# Designing a nanobody against a polymer-forming cytoskeletal protein

The target is a polymer-forming cytoskeletal protein from Pseudomonadota, or possibly one domain of it. The site spans several short strands and their neighboring loops.

Target sequence: MTASGENGTHTVNGSIHVPAGKPSGEIDTVNGSIHVDDNAALGDANTVNGSIAIGAHATAKTLNTVNGGITLDDAAHVSGGVSAVNGTLTLKSGADVAGALANVNGAIVLQAAHVGGGIRTVSGDIDVGSNSHVEGGILVQRQSGSWFHFGNSKPKIVIGPGAVVQGNLRFEREVALFVSDTATIGPVTGATPIKFSGANPPG

Starting nanobody (VHH): QVQLVESGGGLVQSGDSLRLSCTASGRIFIILVMGWYRQAPGKRRELVADISFRGNTNYADSVKGRFTISRDNTKDTVYLQMNSLKPEDTAVYYCNALILQGLTEYWGKGTQVTVSS

This is the structural model for those sequences.
Amino acid sequence: MTASGENGTHTVNGSIHVPAGKPSGEIDTVNGSIHVDDNAALGDANTVNGSIAIGAHATAKTLNTVNGGITLDDAAHVSGGVSAVNGTLTLKSGADVAGALANVNGAIVLQAAHVGGGIRTVSGDIDVGSNSHVEGGILVQRQSGSWFHFGNSKPKIVIGPGAVVQGNLRFEREVALFVSDTATIGPVTGATPIKFSGANPPG
Amino acid sequence: QVQLVESGGGLVQSGDSLRLSCTASGRIFIILVMGWYRQAPGKRRELVADISFRGNTNYADSVKGRFTISRDNTKDTVYLQMNSLKPEDTAVYYCNALILQGLTEYWGKGTQVTVSS
């Protein structure tokens, strides 16, 4: 289905394609993915069982899924937040999320990208890739209550060469934290950083 | 922003039932967990029960078998059915929600439950 109206596009079954041109409104599906062309503009995009792919230089307000990944291509801009329950969040070169970048499970990967509202996960690996900038810190939350069994692995957190993380890095669960010798980070609680040289951490 | 509004508190006698409800409003995609905490005078706030968006429940030992938590995801509402109430259940009951967006926790203002002997 192709999005064509400022009032938005809503379906239950089926993927939604958002072309460049006049801005689209809200984009929602349940069983399907959302594909946004380069230079397109939209409001909120939501799915349940599907991925969200934002094209280069596209703009959106917020992006949310349950079971699926979210990818921002080069220089895409999200003015709000990006979140998933089970899915990888990937920000490519020059991509910018002004709000929070959050998931429960799945990796969070920045490739020379910017996040303004912090990075938060429960059990995902985090790769703040080379020359990426994060404001609002990093939080790896403990699980509590009725849902404490998501992801049992020890998250691997990598702060890459030239990356900058402003704000607190708080780890409420055991993690493996690697910090490049050329990175700049804020205060760390709940983990002891392992410094590394070169492009990649040991192991 | 998200707001949580509780209702259903009041004064009852020992052995009576009450049903609390709490509705979340605002910009919400998914509420991961909703639940109830309580705080009696001079005591710390304690978990009573919570329920995940998949329906998994967790109860404090002191209320198992007497209280039942449920939620209606279409209304972003959580309910606490409180049966066989005792004077020690007297407290302010607070709604709590953990929102996927930003993994952010919100609290209601609380509703008083008073159980007389």

All structures and effects on binding described here come from computer modelling, not measurement. Numbering is sequential along each chain. Target residues are always marked "target", and all others belong to the binder. Each trial mutates the reference, meaning the best design so far.

## The binding loops and the target's serine–tryptophan loop

Trial 1. F29 rests on target N46 and N64–V66, L100 rests on target S83–V85, D50 hydrogen-bonds to target S146, and F53 has no stable partner. What does F29->S/D50->I/F53->Y/L100->I do?

Prediction: The variant is a poorer predicted binder. In a shifted pose, Y53 meets target V66 and I100 meets target N64 and A84, while S29 and I50 only graze the surface. Losing the F29 ring and the D50 hydrogen bonds may outweigh the new packing.

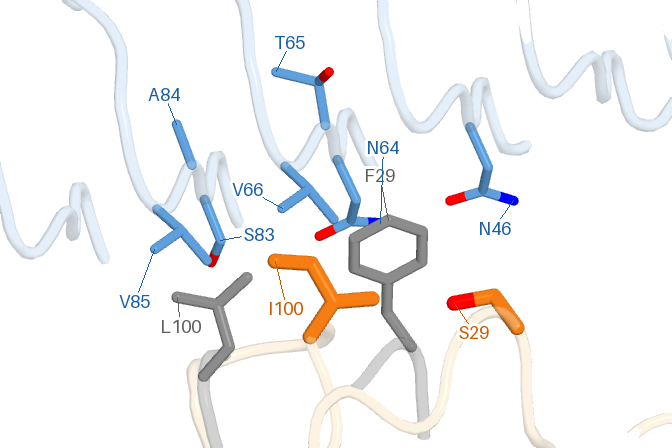
L100->I/F29->S is shown near target N46, N64–V66 and S83–V85, with old side chains gray, new ones orange and target residues blue. These views use one predicted model apiece and draw its polar contacts as dashes; a bond that most other predictions lack is treated as absent in the text.

Trial 2. L32 lies against target W147, and the S52 backbone hydrogen-bonds to target S146. What if they change along with the packing residues F29 and L100, in F29->L/L32->A/S52->G/L100->E?

Prediction: Predicted affinity is far lower, and no reliable pose emerges. Smaller side chains and a charge beside nonpolar target A84 and V85 are plausible causes.

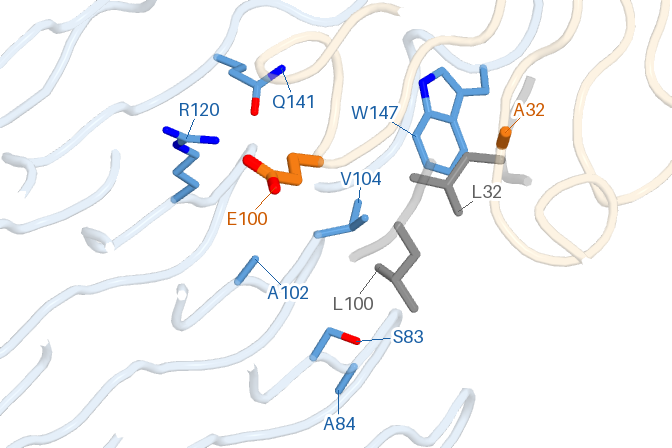
L100->E/L32->A is laid onto the reference pose near target S83, A84, R120 and W147.

Trial 3. I51 brushes target S146, to which the N56 backbone hydrogen-bonds. How does I51->R/N56->Y fare?

Prediction: The pair is predicted to be tolerated, with no clear change, so the reference stays. Both contacts persist, and L103 gains packing on target A102. A backbone hydrogen bond can survive a change of side chain, which may explain the tolerance at 56.

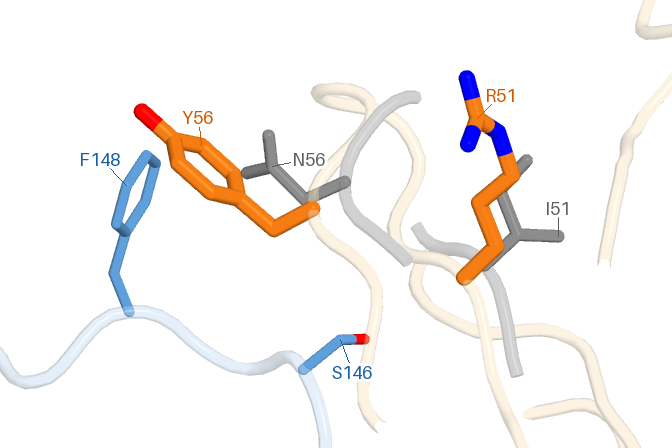
N56->Y/I51->R appears beside target S146 and F148.

Trial 4. R27 has no lasting target contact, while S52 bonds through its backbone to target S146. What follows from R27->D/S52->D?

Prediction: Predicted affinity is higher, and this variant becomes the reference. D27 remains unengaged, but D52 lies against target W147. The L103 backbone gains a hydrogen bond to target Q141, while L98 leaves target W147. The contacts point toward D52, though neither mutation is tested alone.

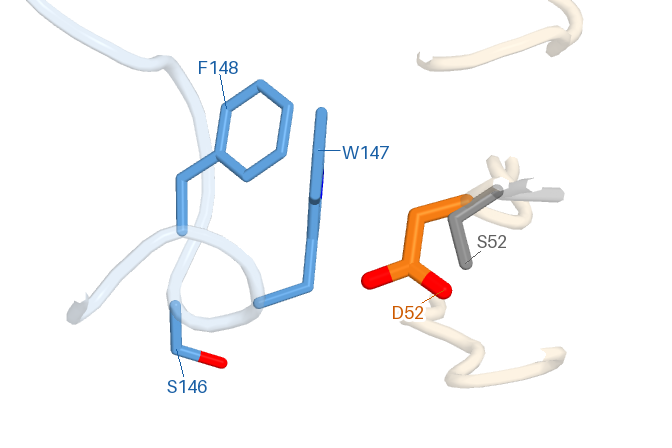
S52->D is shown with target S146, W147 and F148.

## CDR1 and its neighbors across the strands

Trial 5. I30 touches target V66 and F53 now touches target V85, while D27 and E105 lack stable partners. What does D27->R/I30->L/F53->Y/E105->Y do?

Prediction: The set is predicted to be advantageous, and all four mutations pass into the new reference. The pose shifts, moving F29 from target N64–V66 onto target D28, T47 and V48. The restored R27 forms a salt bridge with target D44, despite the like charge of target K61 nearby. L30 and Y53 skim target V48 and V66, and Y105 has no steady contact. The gain may come from reseating CDR1 as a whole.

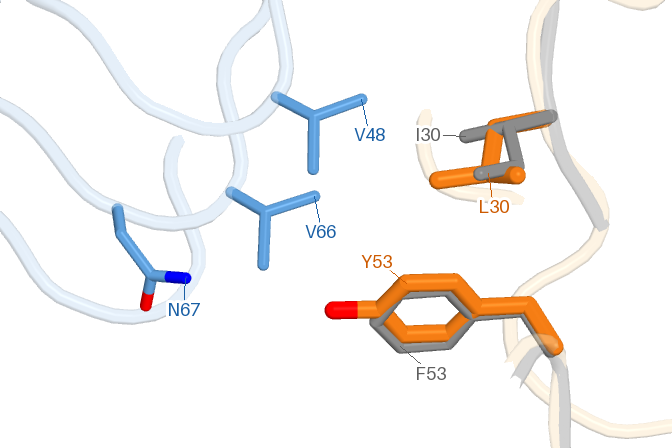
F53->Y/I30->L is shown near target V48, V66 and N67, with the old binder laid onto the new pose.

Trial 6. R27 pairs with target D44, and L103 rests on target S83, A102 and N103. What is the effect of R27->E/L103->V?

Prediction: Predicted affinity is lower. E27 finds no partner, V103 packs and hydrogen-bonds at target Q141, and F29 slides back to target N64–V66. Glutamate cannot replace arginine opposite an aspartate, so the pose may have lost an anchor.

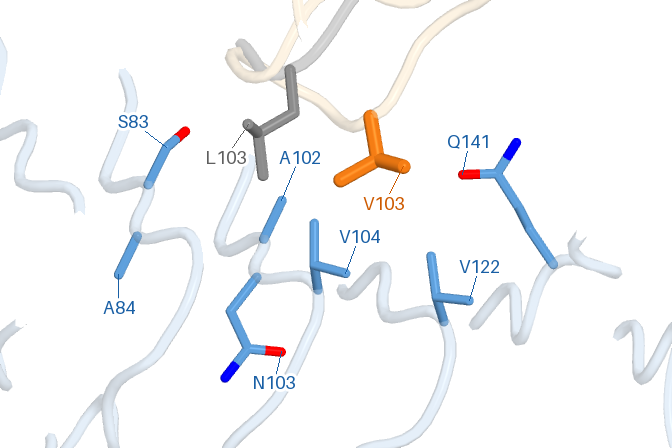
L103->V appears among target S83, A102, N103 and Q141.

Trial 7. L30 lightly touches target V48 and V66, while L103 covers target S83, A102 and N103. How does L30->F/L103->D compare?

Prediction: This is a far poorer predicted binder, with no dependable pose. Aspartate is costly to shield from water and probably suits the leucine's site badly, though the bulkier F30 may contribute.

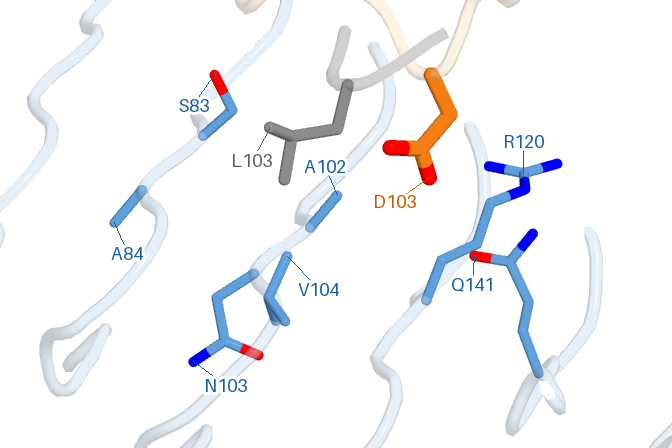
L103->D is shown with target S83, A102, N103 and R120.

Trial 8. D52 lies on target W147, L30 skims target V48 and V66, R54 skims target N67, and I51 has no steady partner. What comes of L30->G/I51->V/D52->G/R54->V?

Prediction: The set is predicted to be severely damaging. The binder shifts, G30 and V54 are unengaged, and V51 and G52 merely brush target S146. F29 leaves target D28 and V48, and L32 leaves target V85. Two glycines remove side-chain surface and may loosen the loops.

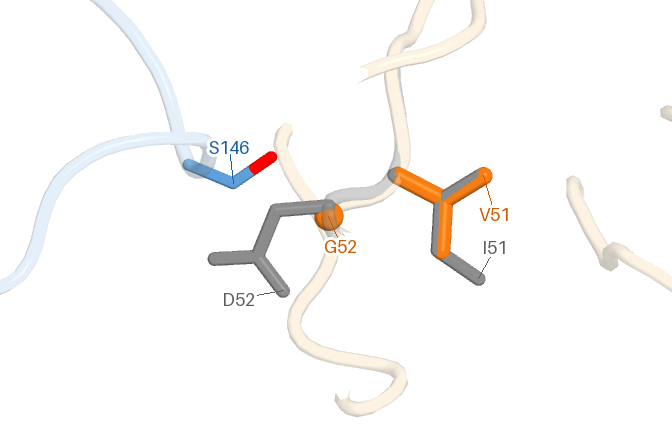
D52->G/I51->V appears beside target S146, with the old binder laid onto the new pose.

Trial 9. R27 pairs with target D44, V33 and D52 contact target W147, and L100 now covers target N64–V66. What does R27->V/V33->K/D52->E/L100->K do?

Prediction: Predicted affinity is much lower, and the binder cannot be placed with confidence. Valine cannot form the salt bridge, and the lysines probably bring charge where nonpolar packing is preferred.

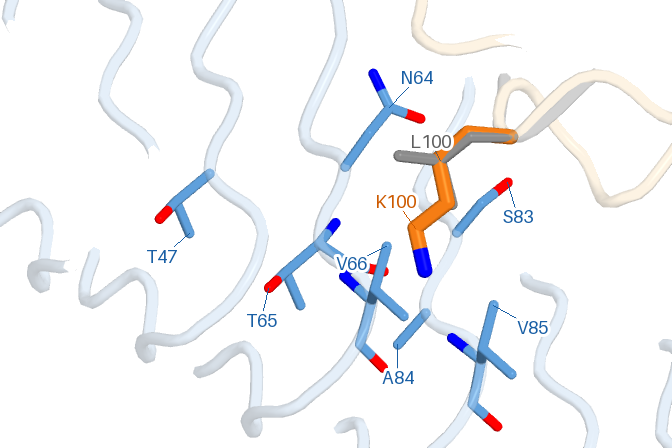
L100->K is laid onto the reference pose near target N64–V66 and S83–V85.

Trial 10. L30 grazes target V48 and V66, T104 grazes target R120, and I99 and Y105 have no stable contacts. How does L30->F/I99->L/T104->E/Y105->E fare?

Prediction: The result is a much poorer predicted binder. F30 settles on target V66 and V85, but F29 returns to target N64–V66. E104 still only grazes target R120, while L99 and E105 are unengaged. The added packing apparently fails to compensate for the changed pose or added negative charge.

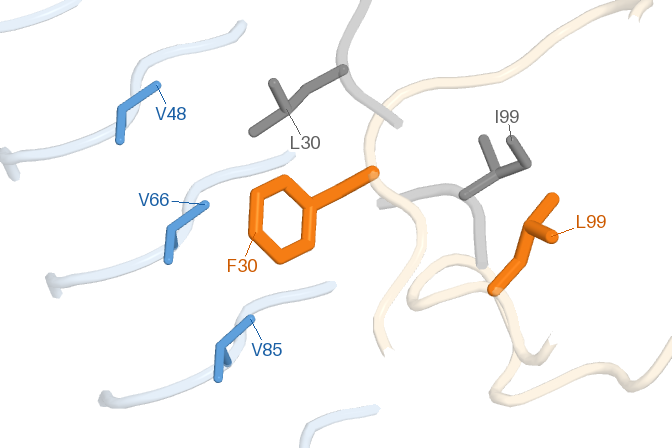
L30->F/I99->L is shown with target V48, V66 and V85.

Trial 11. F29 lies across target D28 and N46–V48, L30 and Y53 skim target V48 and V66, and Y105 is unengaged. What follows from F29->G/L30->H/Y53->F/Y105->Q?

Prediction: These mutations are predicted to be highly damaging. G29 has no steady contact, H30 stays peripheral, and the R27 salt bridge disappears. F53 packs against target V48 and V66 and Q105 hydrogen-bonds to target S144, but these gains seem too small to replace the CDR1 contacts.

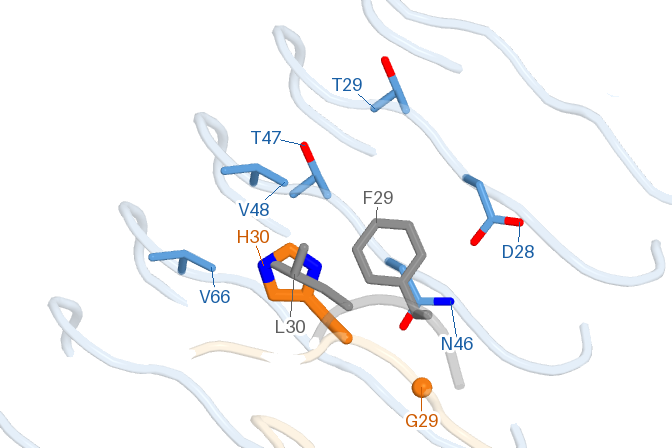
F29->G/L30->H appears near target D28, N46–V48 and V66.

## CDR3, CDR2 and the rim of the site

Trial 12. L32 now rests on target V85, and the G102 backbone hydrogen-bonds to target S83 and R120. What does L32->P/G102->L do?

Prediction: Predicted affinity is far lower, with no trustworthy pose. Proline may distort CDR1, and leucine may not fit the space or backbone shape that glycine allows.

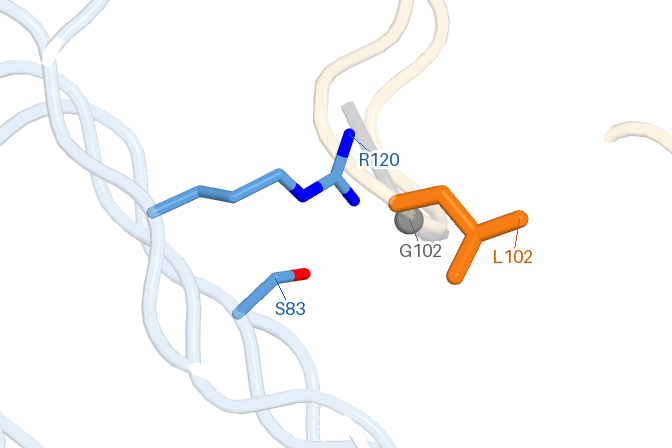
G102->L is shown with target S83 and R120.

Trial 13. V33 and D52 lie against target W147, while L30 and Y53 brush target V48 and V66. How does L30->K/V33->I/D52->S/Y53->N compare?

Prediction: It is a far poorer predicted binder. I33 keeps target W147 and K30 meets target V66, but S52 only grazes target S146 and N53 disengages. F29 slips back to target N64–V66. Reduced CDR2 contact and the altered pose are likely contributors.

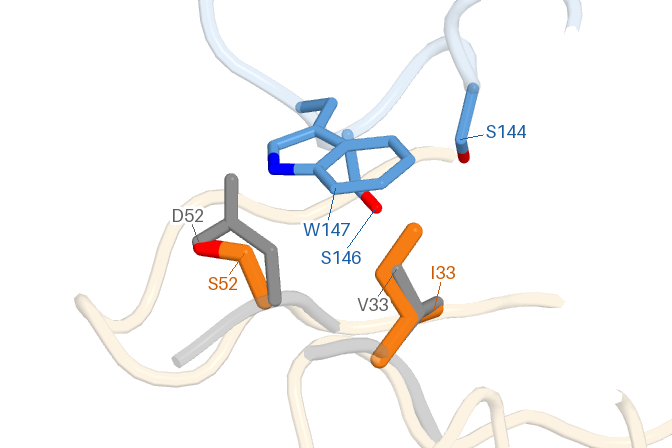
V33->I/D52->S appears near target S144, S146 and W147, with the old binder laid onto the new pose.

Trial 14. F29 covers target D28 and N46–V48, G102 bonds to target S83 and R120, N58 brushes target S146, and N56 is now unengaged. What comes of F29->M/N56->L/N58->K/G102->L?

Prediction: The combination is predicted to be very damaging, and its pose is uncertain. Losing the flat ring or the glycine could be responsible. Trial 12 shares G102->L and also lacks a reliable pose, though neither trial isolates that mutation.

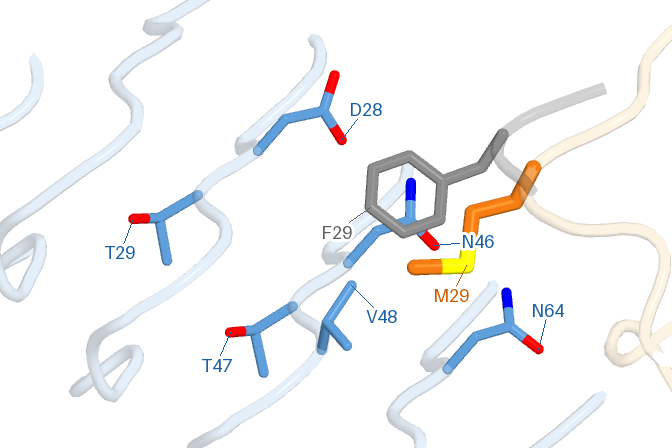
F29->M is shown among target D28, N46–V48 and N64.

Trial 15. L30, Y53 and R54 lightly touch the patch formed by target V48, V66 and N67, and Y105 has no partner. What is the effect of L30->F/Y53->F/R54->N/Y105->E?

Prediction: Predicted affinity is lower. Both new phenylalanines reach target V85, N54 disengages, and E105 brushes target S144. F29 again moves to target N64–V66, suggesting that its placement matters more than extra packing nearby.

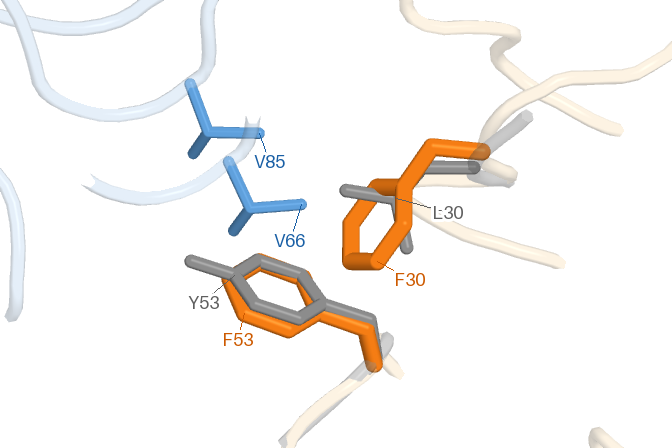
L30->F/Y53->F appears beside target V66 and V85, with the old binder laid onto the new pose.

Trial 16. Q101 lies against target N64, L30 and Y53 skim target V48 and V66, and Y105 is unengaged. How does L30->I/Y53->S/Q101->E/Y105->E fare?

Prediction: This variant is a poorer predicted binder. I30 and E101 make only glancing contacts, S53 and E105 make no steady ones, and F29 reverts to target N64–V66. Residues with little contact of their own may help set the pose.

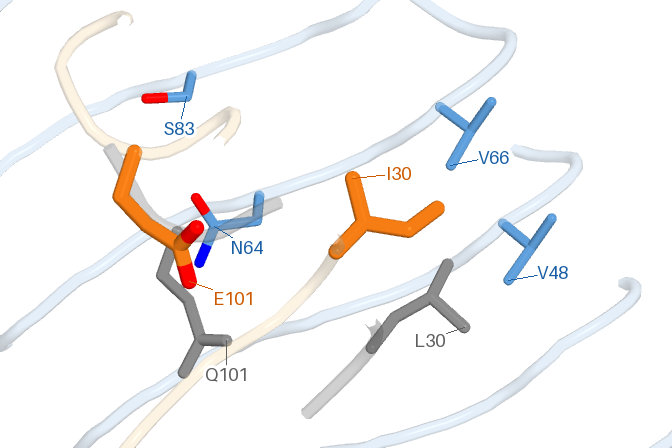
Q101->E/L30->I is shown with target V48, N64, V66 and S83.

Trial 17. D50 now only brushes target S146, and Q101 rests on target N64. What does D50->L/Q101->L do?

Prediction: Predicted affinity is much lower. Both leucines keep the earlier contacts, so the contacts do not explain the loss.

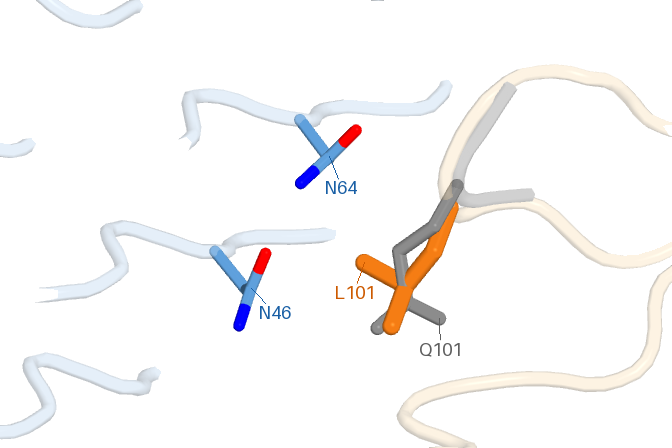
Q101->L appears beside target N46 and N64.

## The whole interface

The best design is the reference from trial 5, which differs from the start by I30->L/S52->D/F53->Y/E105->Y. It is a far better predicted binder than the start, and its interface is modelled with moderate confidence.

Final sequence: QVQLVESGGGLVQSGDSLRLSCTASGRIFLILVMGWYRQAPGKRRELVADIDYRGNTNYADSVKGRFTISRDNTKDTVYLQMNSLKPEDTAVYYCNALILQGLTYYWGKGTQVTVSS

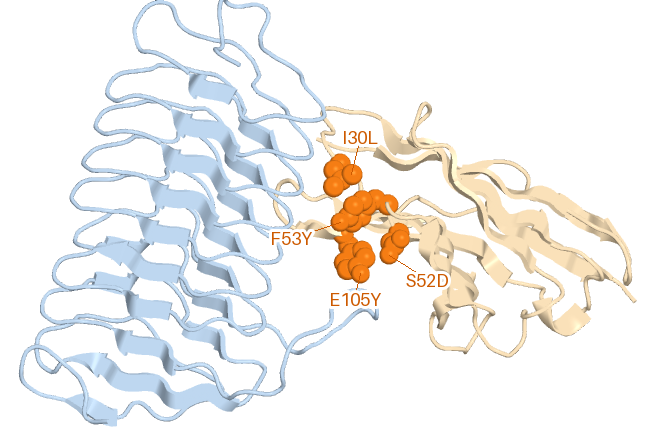
The final complex shows the target in pale blue, the binder in pale orange and the side chains that differ from the start as orange spheres.

Because every trial combines mutations, preferences at single positions are inferences. In CDR1, the predictions favor an aromatic F29 on target D28 and N46–V48, a positive R27 opposite target D44, and a nonpolar L32 on target V85. At the target's aromatic loop, they favor compact V33 and D52 against target W147, with L98 on target F148.

In CDR3, they favor leucine at 100 over target N64–V66, glutamine at 101 beside target N64, and leucine at 103 over target S83, A102 and N103. Glycine at 102 supplies backbone hydrogen bonds to target S83 and R120.

The predictions also favor keeping L30, Y53 and Y105 together, despite their sparse contacts. They disfavor charge at 100 or 103, a bulky residue at 102, nonpolar replacements for D50, loss of the ring at 29, and combinations that send F29 back to target N64–V66.